# Antibody substitutions at the surface of a cyclin-dependent kinase regulatory subunit

Target, the cyclin-dependent kinases regulatory subunit from Sauria: MAHKQIYYSDKYDDEEFEYRHVMLPKDIAKLVPKTHLMSESEWRNLGVQQSQGWVHYMIHEPEPHILLFRRPLPKKPEK

Starting antibody Fv, heavy and light variable domains: VH: QVQLVQSGAEVKKPGASVKVSCKASGYNFAGDFINWVRQAPGQGLEWMGDILIASGYTQYDKKFQGRVTMTRDTSISTAYMELSRLRSDDTAVYYCARENLRRPSGMAFDVWGQGTTVTVSS VL: DIQMTQSPSFLSASVGDRVTITCRASQGIKNLLAWYQQKPEKAPKRLIYANKPSGSGVPSRFSGSGSGTEFTLTISSLQPEDFATYYCQQAYSSPYTFGQGTKLEIK

In silico complex, binder last:
């Protein structure tokens, strides 16, 4: 029920990582741990559905319902 | 270099609308909030609202709710703030400012536009 | 809304002085407070967030401290280029309100 309203942003990147944010409904957002960044099993248990490799890397304290994810880009030659 | 460049000064009559643009360069725009802050002549800074660029999610100060609209066009790395039903006390310099969600050091407003003067007079 | 009150509103000091500006929040905001410097006719520049300098371009003479409701910005040895207006801003909960500002003049 709650993950029907889970919003997944388009991906964006910098030179090292690709990123996305995921917005949770208010009732699910109350379940987000305040003490640590979530493991993969933890955010999957909240109903977040995305491919492997995504890391919950930072908490934006004013808006805890917005989950910040990143994963490494494939390495490229520096030429 | 990271920059926010805003559109030029505007002179408006009461009751009109104004739309200010804020073009980002030197970084991937999608990872930000863009915040809008205004400053009336001789006064302090006043937060108006923000937009999360990748999703279009917005928050507005209740003082401006119903008169302000914040949008973006990611294809040209540009954020917009439109304020309607202008009155003389809306005369101010309007700033856009970045909040970079990729790093803790980018929190709060780490990069500011140069400001856009909006004058509302009869 | 969280109100932010700065003191003093106006401060005059000499080059080399240690200067302290205080910011009080109407409720607890943890350490989620930013300090900005604004010179006439210019956009604000962020100096400090969460008691840490915003980047390598902020002179080491600027430091922030505080938590909860009381915060200070300290300039350890005032320089002529520090003549400006200083604002605090809470980054804890929207609307992200600013203090009213402190105008610092150099004698």
């Amino acid at each position: 029920m709650a993950h029907k309203q889970i919003y997944y942003s388009d991906k964006y990147d910098d030179e090292e990582f690709e990123y996305r944010h995921v917005m949770l409904p208010k009732d699910i957002a109350k379940l987000v741990p305040k003490t640590h960044l979530m493991s993969e099993s933890e955010w999957r248990n909240l109903g977040v559905q995305q491919s492997q490799g995504w890391v919950h890397y930072m908490i934006h304290e004013p808006e805890p319902h917005i989950l910040l994810f990143r994963r490494p880009l494939p390495k490229k030659p520096e030429k | 270099q990271v920059q926010l460049v805003q559109s030029g000064a505007e002179v408006k009559k009461p009751g009109a609308s104004v739309k200010v643009s804020c073009k980002a360069s030197g970084y991937n725009f999608a990872g930000d909030f863009i915040n809008w802050v205004r400053q009336a002549p001789g006064q302090g800074l006043e937060w108006m609202g923000d937009i999360l660029i990748a999703s279009g999610y917005t928050q507005y100060d209740k003082k401006f709710q119903g008169r302000v609209t914040m949008t973006r066009d990611t294809s040209i790395s540009t954020a917009y703030m439109e304020l309607s039903r202008l009155r003389s006390d809306d005369t101010a310099v309007y700033y856009c400012a970045r909040e970079n969600l990729r790093r803790p050091s980018g929190m709060a407003f780490d990069v500011w536009g140069q400001g856009t003067t909006v004058t509302v007079s009869s | 809304d969280i109100q932010m009150t700065q003191s003093p509103s106006f401060l005059s000091a000499s080059v080399g002085d240690r200067v302290t500006i205080t910011c009080r929040a109407s409720q607890g905001i943890k350490n989620l407070l930013a300090w900005y410097q604004q010179k006439p006719e210019k956009a604000p520049k962020r100096l400090i967030y969460a008691n840490k300098p915003s980047g390598s371009g902020v002179p080491s003479r600027f430091s922030g401290s505080g938590s909860g409701t009381e915060f200070t910005l300290t300039i350890s040895s005032l320089q002529p280029e520090d003549f400006a207006t200083y604002y605090c801003q809470q980054a804890y909960s929207s609307p992200y309100t600013f203090g009213q500002g402190t105008k610092l003049e150099i004698k």

The site comprised a strand surface, including target Tyr19, His21, Met23 and Ile66, and loops around Tyr12 and from Tyr57 to His65. The heavy chain contacted both the strands and the loops, while the light chain met target Glu61, Pro62 and Glu63. Numbering is sequential along each chain. All structures were predicted, and every statement about binding was inferred from them without measurement.

## Heavy-chain CDR-H1 and CDR-H3

The heavy-chain N28R/F33H/M107Y mutant scored below the starting design and could not be placed reliably on the target. Originally, Asn28 had hydrogen-bonded to target Asp13, Phe33 had rested against His60, and Met107 had covered Met58 and His60. Disturbed packing around His60 was a possible cause, although no substitution was tested separately.

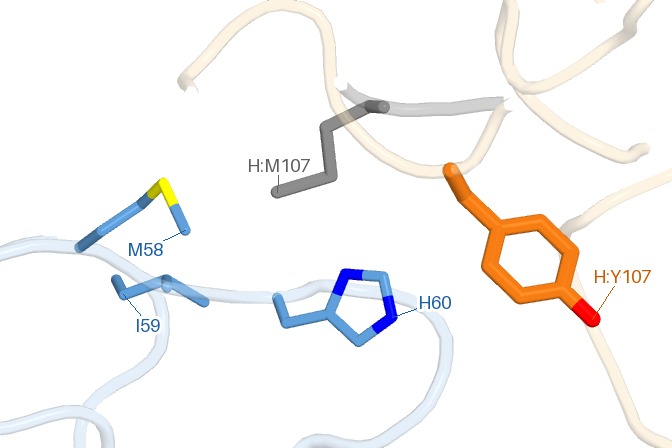
Heavy-chain M107Y beside target Met58, Ile59 and His60, with the old side chain gray, the new one orange and target residues blue. Only one of the repeated predictions is pictured each time, with dashes for its possible hydrogen bonds; the text follows the consensus of the predictions, so the two can differ.

Heavy-chain A30M/G31M/R103M was also a poorer predicted binder than the start, with an uncertain binding geometry. Ala30 had packed against target Tyr12, while Gly31 and Arg103 had only grazed Tyr12 and Met58, respectively. Long methionines may have crowded the space beside Tyr12. The starting design was retained.

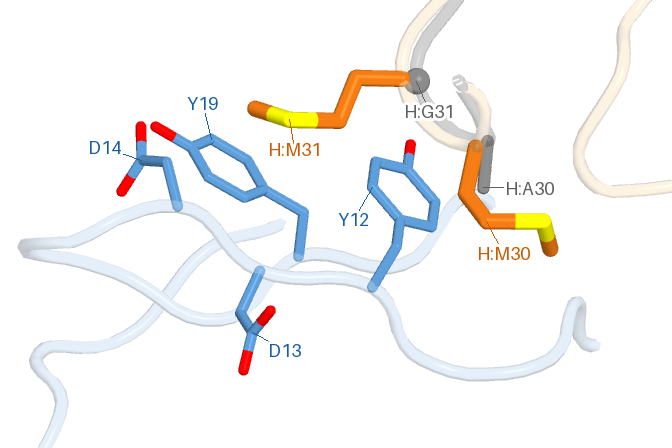
Heavy-chain A30M/G31M overlaid on the earlier pose, near target Tyr12, Asp13, Asp14 and Tyr19.

## The CDR3 loops and the target's Met58–Glu63 segment

Light-chain Y96R scored far above the start and became the working design. Arginine kept the tyrosine's packing against target Pro62 but lost its hydrogen bond to Glu63. Target Glu63 gained packing from heavy-chain Gln59 and a hydrogen bond from light-chain Ser94, while heavy-chain Glu99 met target His60. The benefit belonged to this substitution alone, plausibly because a positive charge suited a region where target Glu63 lay close to the likewise acidic heavy-chain Asp50.

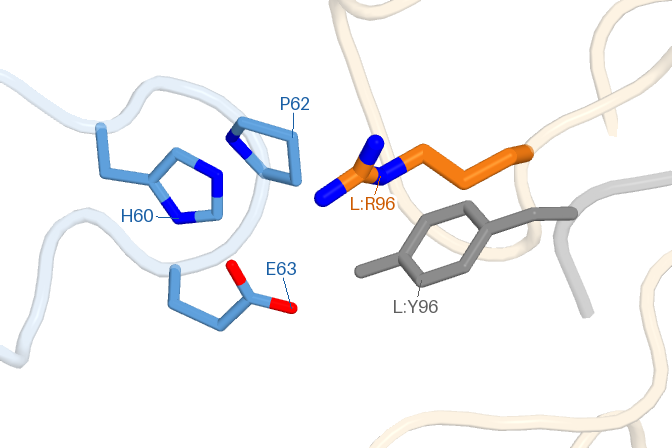
Light-chain Y96R with target His60, Pro62 and Glu63.

Adding heavy-chain N28S/R103I/M107L gave a better predicted binder, and all three substitutions were carried forward. Ser28 gave up the hydrogen bond to the backbone of target Asp13, Ile103 remained marginal to Met58, and Leu107 preserved the packing against Met58 and His60. These contacts did not explain the gain, but suggested that the Asp13 bond was dispensable.

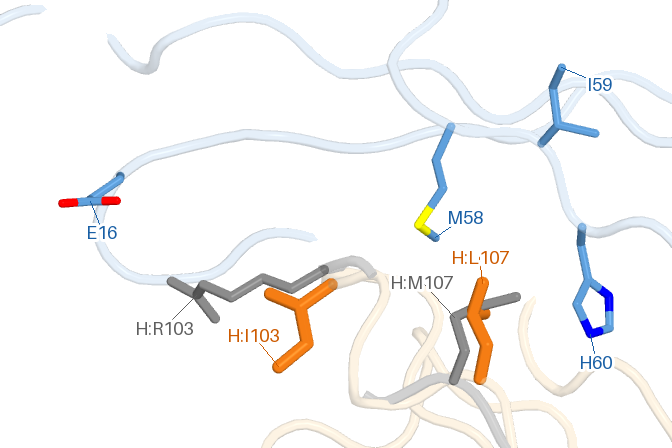
Heavy-chain R103I/M107L with target Glu16, Met58, Ile59 and His60.

## The strand surface and its neighbouring loops

Heavy-chain Y57I/R102N with light-chain S93D was far inferior to the working design by the score. No dependable complex emerged. Heavy-chain Tyr57 had covered target Met23, His65 and Ile66 and hydrogen-bonded to His65, while Arg102 had paired with target Asp14 and lain against Tyr19. Shorter side chains probably could not reproduce these interactions. Light-chain Ser93 had only brushed target Pro62.

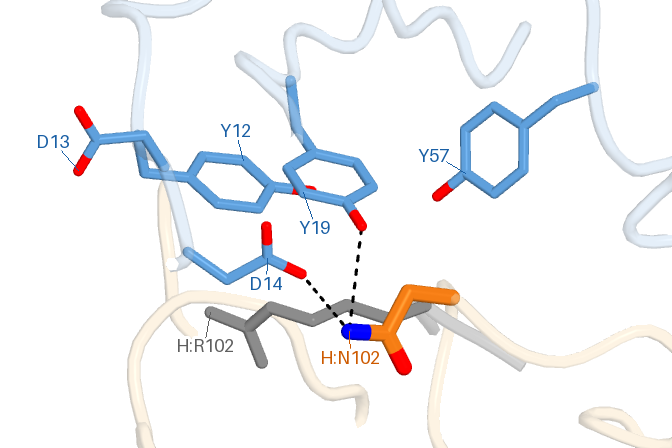
Heavy-chain R102N with target Tyr12, Asp13, Asp14, Tyr19 and Tyr57.

The heavy-chain D50K/L52S/E99T mutant scored far below the working design. Lys50 replaced a like-charge approach to target Glu63 with a salt bridge, but Ser52 traded packing against His21 and Ile66 for a hydrogen bond to His21, and Thr99 lost the bond to His60. The antibody shifted, and heavy-chain Phe33 left target His60 and Glu63. The new charge pair apparently could not offset these losses.

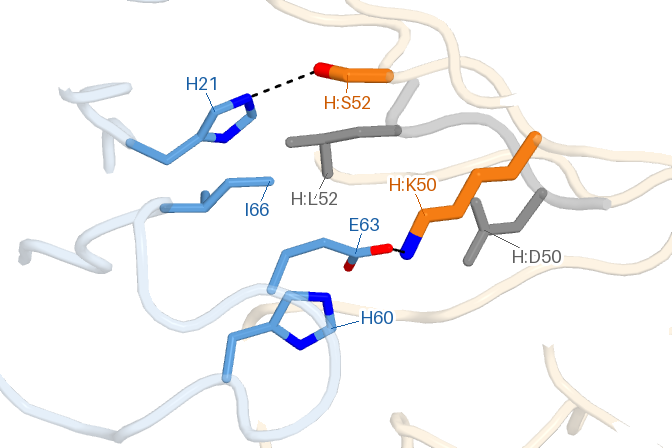
Heavy-chain D50K/L52S with target His21, His60, Glu63 and Ile66.

Heavy-chain R102I/I103P/L107A produced a much poorer predicted binder. Ile102 packed against target Tyr12 and Tyr19 but forfeited the Asp14 salt bridge, and Pro103 reached target Tyr57. Ala107 no longer held Met58 or His60, and the hydrogen bonds from heavy-chain Glu99 and light-chain Ser94 disappeared. New nonpolar contacts seemed a poor exchange for coverage of the His60 loop.

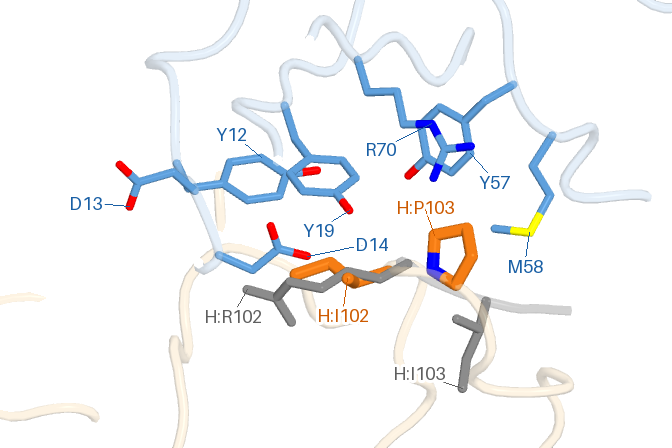
Heavy-chain R102I/I103P among target residues including Tyr12, Asp14, Tyr19, Tyr57 and Met58.

Restoring starting residues through heavy-chain S28N/I103R and light-chain R96Y put the mutant far below the working design, with no reliable placement. Ser28 and Ile103 had been peripheral, whereas Arg96 had by this stage formed a salt bridge with target Glu63 alongside its Pro62 contact. Given the earlier single substitution, removal of that arginine was the likeliest cause.

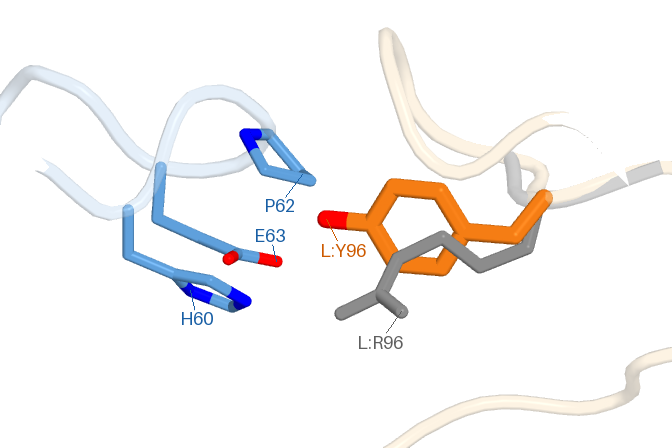
Light-chain R96Y overlaid on the earlier pose, near target His60, Pro62 and Glu63.

## CDR-H3 against target Met58 and Tyr19

Heavy-chain F29L/P104Y with light-chain G55N was superior by the score and became the working design. Tyr104 packed against target Met58, as proline had, and neither of the other positions made steady target contact before or after. Light-chain Arg96 now hydrogen-bonded to target His60, while heavy-chain Arg102 lost its salt bridge to Asp14. An aromatic ring may have suited the methionine, but indirect effects from the other substitutions could not be excluded.

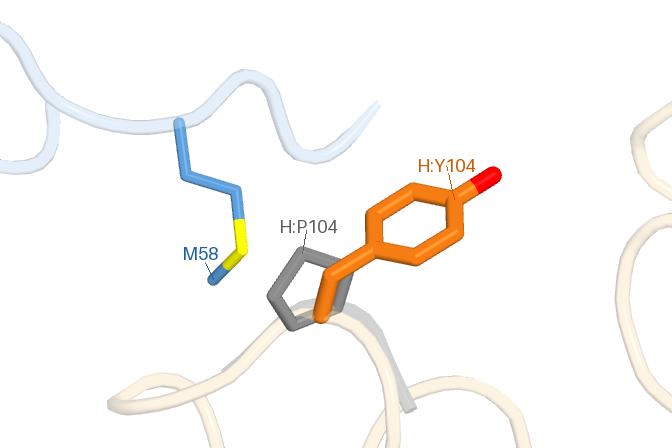
Heavy-chain P104Y with target Met58.

Combining heavy-chain D50Y/R102Y with light-chain Y92V yielded a far poorer predicted binder, whose orientation was unresolved. Asp50 had sat near target Glu63, Arg102 against Tyr19, and Tyr92 at the fringe of Glu61 and Pro62. The new aromatic rings may have fitted poorly. As with D50K, accompanying substitutions obscured the effect of removing the acid at position 50.

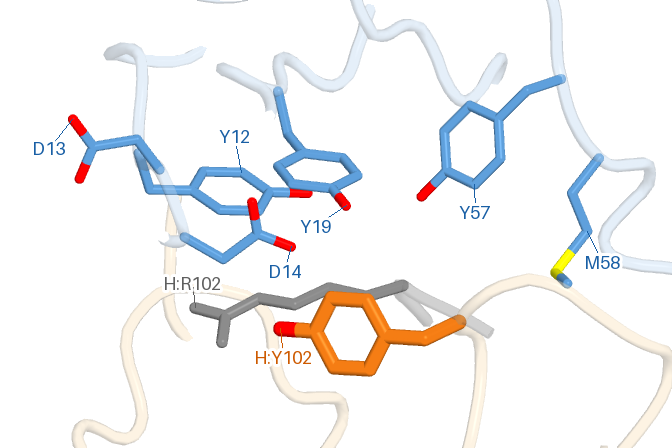
Heavy-chain R102Y among target residues including Tyr12, Asp14, Tyr19 and Tyr57.

## Contacts around target Tyr12, His21 and His60

The mutant carrying heavy-chain S55D/L107Y and light-chain S94R scored far below the working design and lacked a trustworthy pose. Ser55 had fitted against target Tyr7 and His21, hydrogen-bonding to the latter. Leu107 had covered Met58 and His60, and Ser94 had lightly touched Pro62 and Glu63. Charge at position 55 or bulk at 107 could have interfered; both mutants with heavy-chain Tyr107 had fared poorly, though neither isolated it.

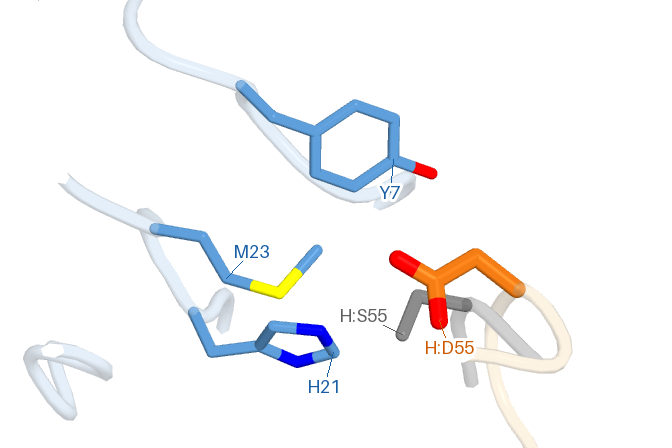
Heavy-chain S55D overlaid on the earlier pose, near target Tyr7, His21 and Met23.

By the score, heavy-chain F33I/R102L with light-chain L32I was far inferior. Ile33 retained contact with target His60 but lacked phenylalanine's reach to Glu63, and heavy-chain Glu99 lost its His60 hydrogen bond. Leu102 added target Tyr12 to its Tyr19 contact, and light-chain Ile32 stayed against Glu61. Here too, extra packing at Tyr12 appeared not to compensate for changes around His60.

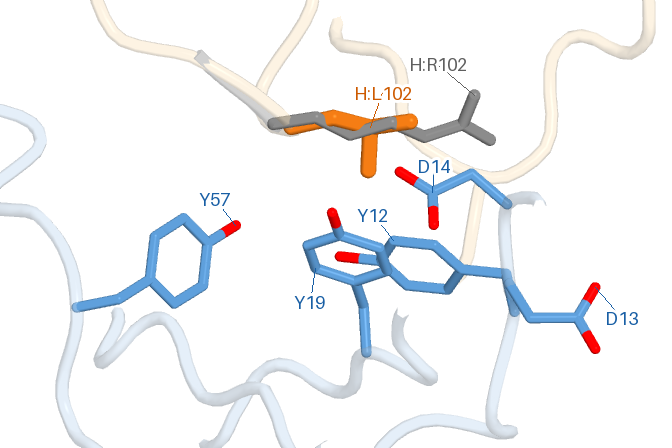
Heavy-chain R102L with target Tyr12, Asp13, Asp14, Tyr19 and Tyr57.

Heavy-chain A30F/L52D with light-chain S94D was a much poorer predicted binder, and its position on the target remained uncertain. In the earlier geometry, Phe30 would have added bulk against target Tyr12, and Asp52 would have put charge where leucine covered His21 and Ile66. Asp94 would have brought another acid near target Glu63. Any of these could have contributed.

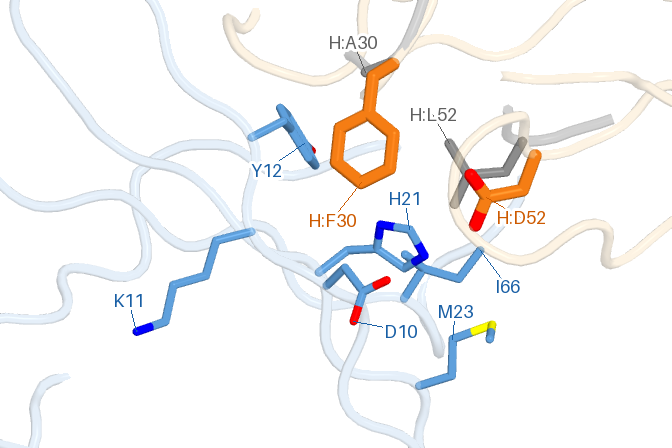
Heavy-chain A30F/L52D overlaid on the earlier pose, near target residues including Tyr12, His21, Met23 and Ile66.

Heavy-chain L52I alone scored below the working design. Isoleucine kept the contact with target Ile66 but lost His21, and heavy-chain Ser55 also lost its packing and hydrogen bond to that histidine. Because leucine and isoleucine are alike in size and hydrophobicity, the result pointed to shape: branching nearer the backbone apparently suited this surface less well.

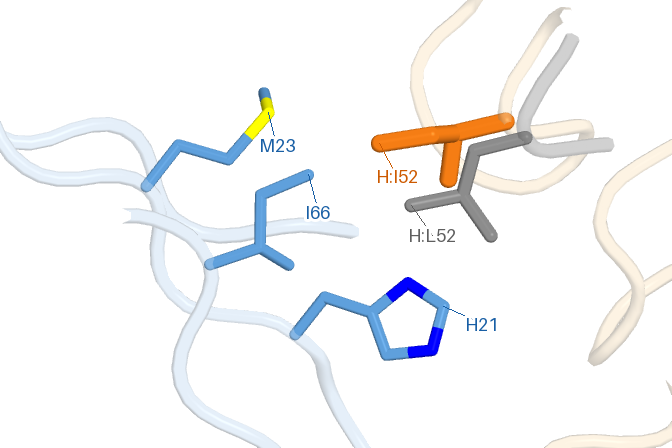
Heavy-chain L52I with target His21, Met23 and Ile66.

## The junction of CDR-H3 and CDR-L3

The reversions heavy-chain L29F/Y104P and light-chain R96Y left the mutant far inferior by the score. Phe29 made no steady target contact, and Pro104 still met target Met58. Tyr96 kept Pro62 but hydrogen-bonded to Glu63 instead of His60. The antibody moved, separating heavy-chain Phe33 from target Glu63. This was consistent with a preference for arginine at position 96, although the heavy-chain reversions may have contributed.

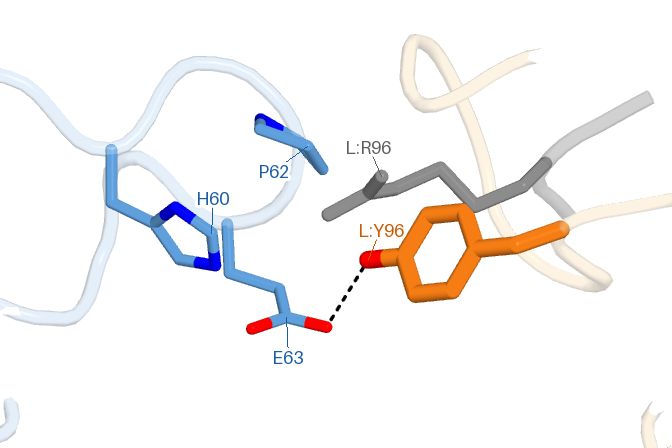
Light-chain R96Y with target His60, Pro62 and Glu63.

Heavy-chain S55N/Y104I/L107Q scored far below the working design. Asn55 kept target Tyr7 but lost His21, while Ile104 still touched Met58. Gln107 retained Met58 and formed hydrogen bonds to His60 and the Ile59 backbone, but leucine's packing against His60 was gone, as was the bond from heavy-chain Glu99. The new polar contacts may not have repaid these losses and the cost of burying an amide.

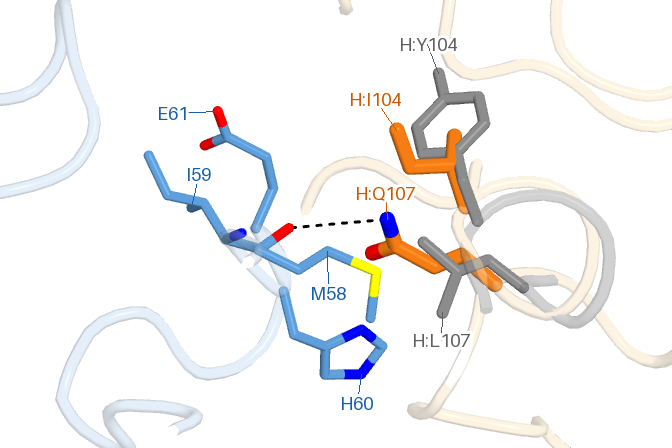
Heavy-chain Y104I/L107Q with target Met58, Ile59, His60 and Glu61.

Heavy-chain R102M with light-chain S93Y/R96H was a far poorer predicted binder, for which no credible arrangement was found. Arg102 had rested against target Tyr19, Ser93 had skirted Pro62, and Arg96 had engaged His60 and Pro62. Histidine, shorter and mostly neutral, probably could not stand in for Arg96, but its effect was not separated from the others.

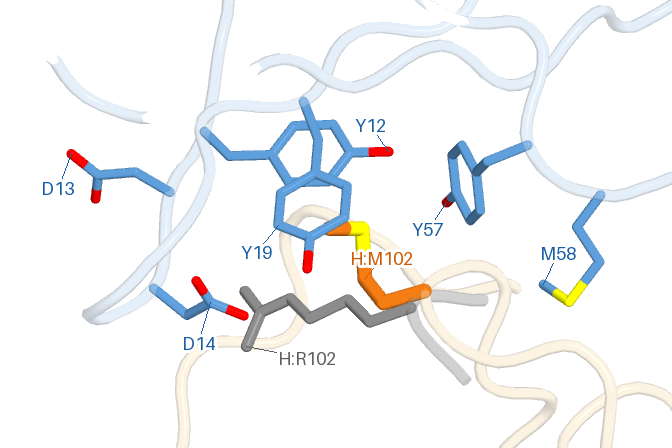
Heavy-chain R102M overlaid on the earlier pose, near target residues including Tyr12, Asp14, Tyr19 and Tyr57.

## The complete interface

The best design carried heavy-chain N28S/F29L/R103I/P104Y/M107L and light-chain G55N/Y96R. It scored far above the start, and its interface was predicted with confidence.

Final sequence: VH: QVQLVQSGAEVKKPGASVKVSCKASGYSLAGDFINWVRQAPGQGLEWMGDILIASGYTQYDKKFQGRVTMTRDTSISTAYMELSRLRSDDTAVYYCARENLRIYSGLAFDVWGQGTTVTVSS VL: DIQMTQSPSFLSASVGDRVTITCRASQGIKNLLAWYQQKPEKAPKRLIYANKPSNSGVPSRFSGSGSGTEFTLTISSLQPEDFATYYCQQAYSSPRTFGQGTKLEIK

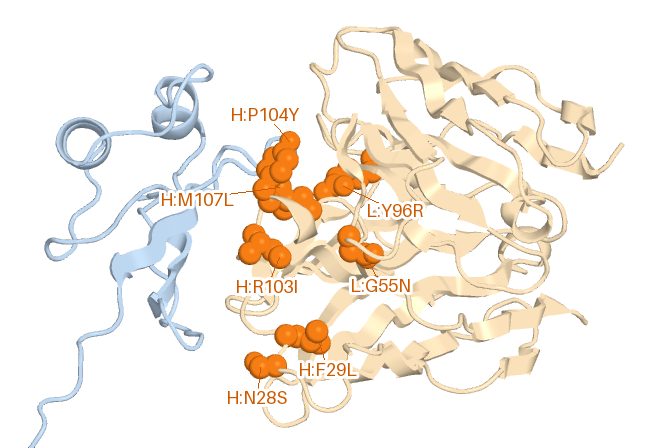
The final complex, with the target pale blue, the antibody pale orange and side chains that differ from the start shown as orange spheres.

The predictions favored close coverage of the target's Met58–Glu63 loop. The clearest preference was for arginine over tyrosine at light-chain position 96, beside target His60, Pro62 and Glu63. Around it, the best design used an aromatic Phe33, a hydrogen-bonding Glu99, nonpolar Leu101 and Leu107, and Tyr104 from the heavy chain, with light-chain Lys30 paired to target Glu61.

On the strands, the predictions favored leucine over isoleucine at heavy-chain position 52, against target His21 and Ile66. Evidence for the small polar Ser55, aromatic Tyr57, long Arg102 and compact Ala30 of the heavy chain was less direct, coming from combined substitutions. With the same caution, the changes to avoid were added bulk at heavy-chain position 30, acids facing target His21, and alanine, glutamine or tyrosine at heavy-chain position 107. New salt bridges, hydrogen bonds or packing did not improve predicted binding in mutants that also gave up existing contacts with target His21 or His60.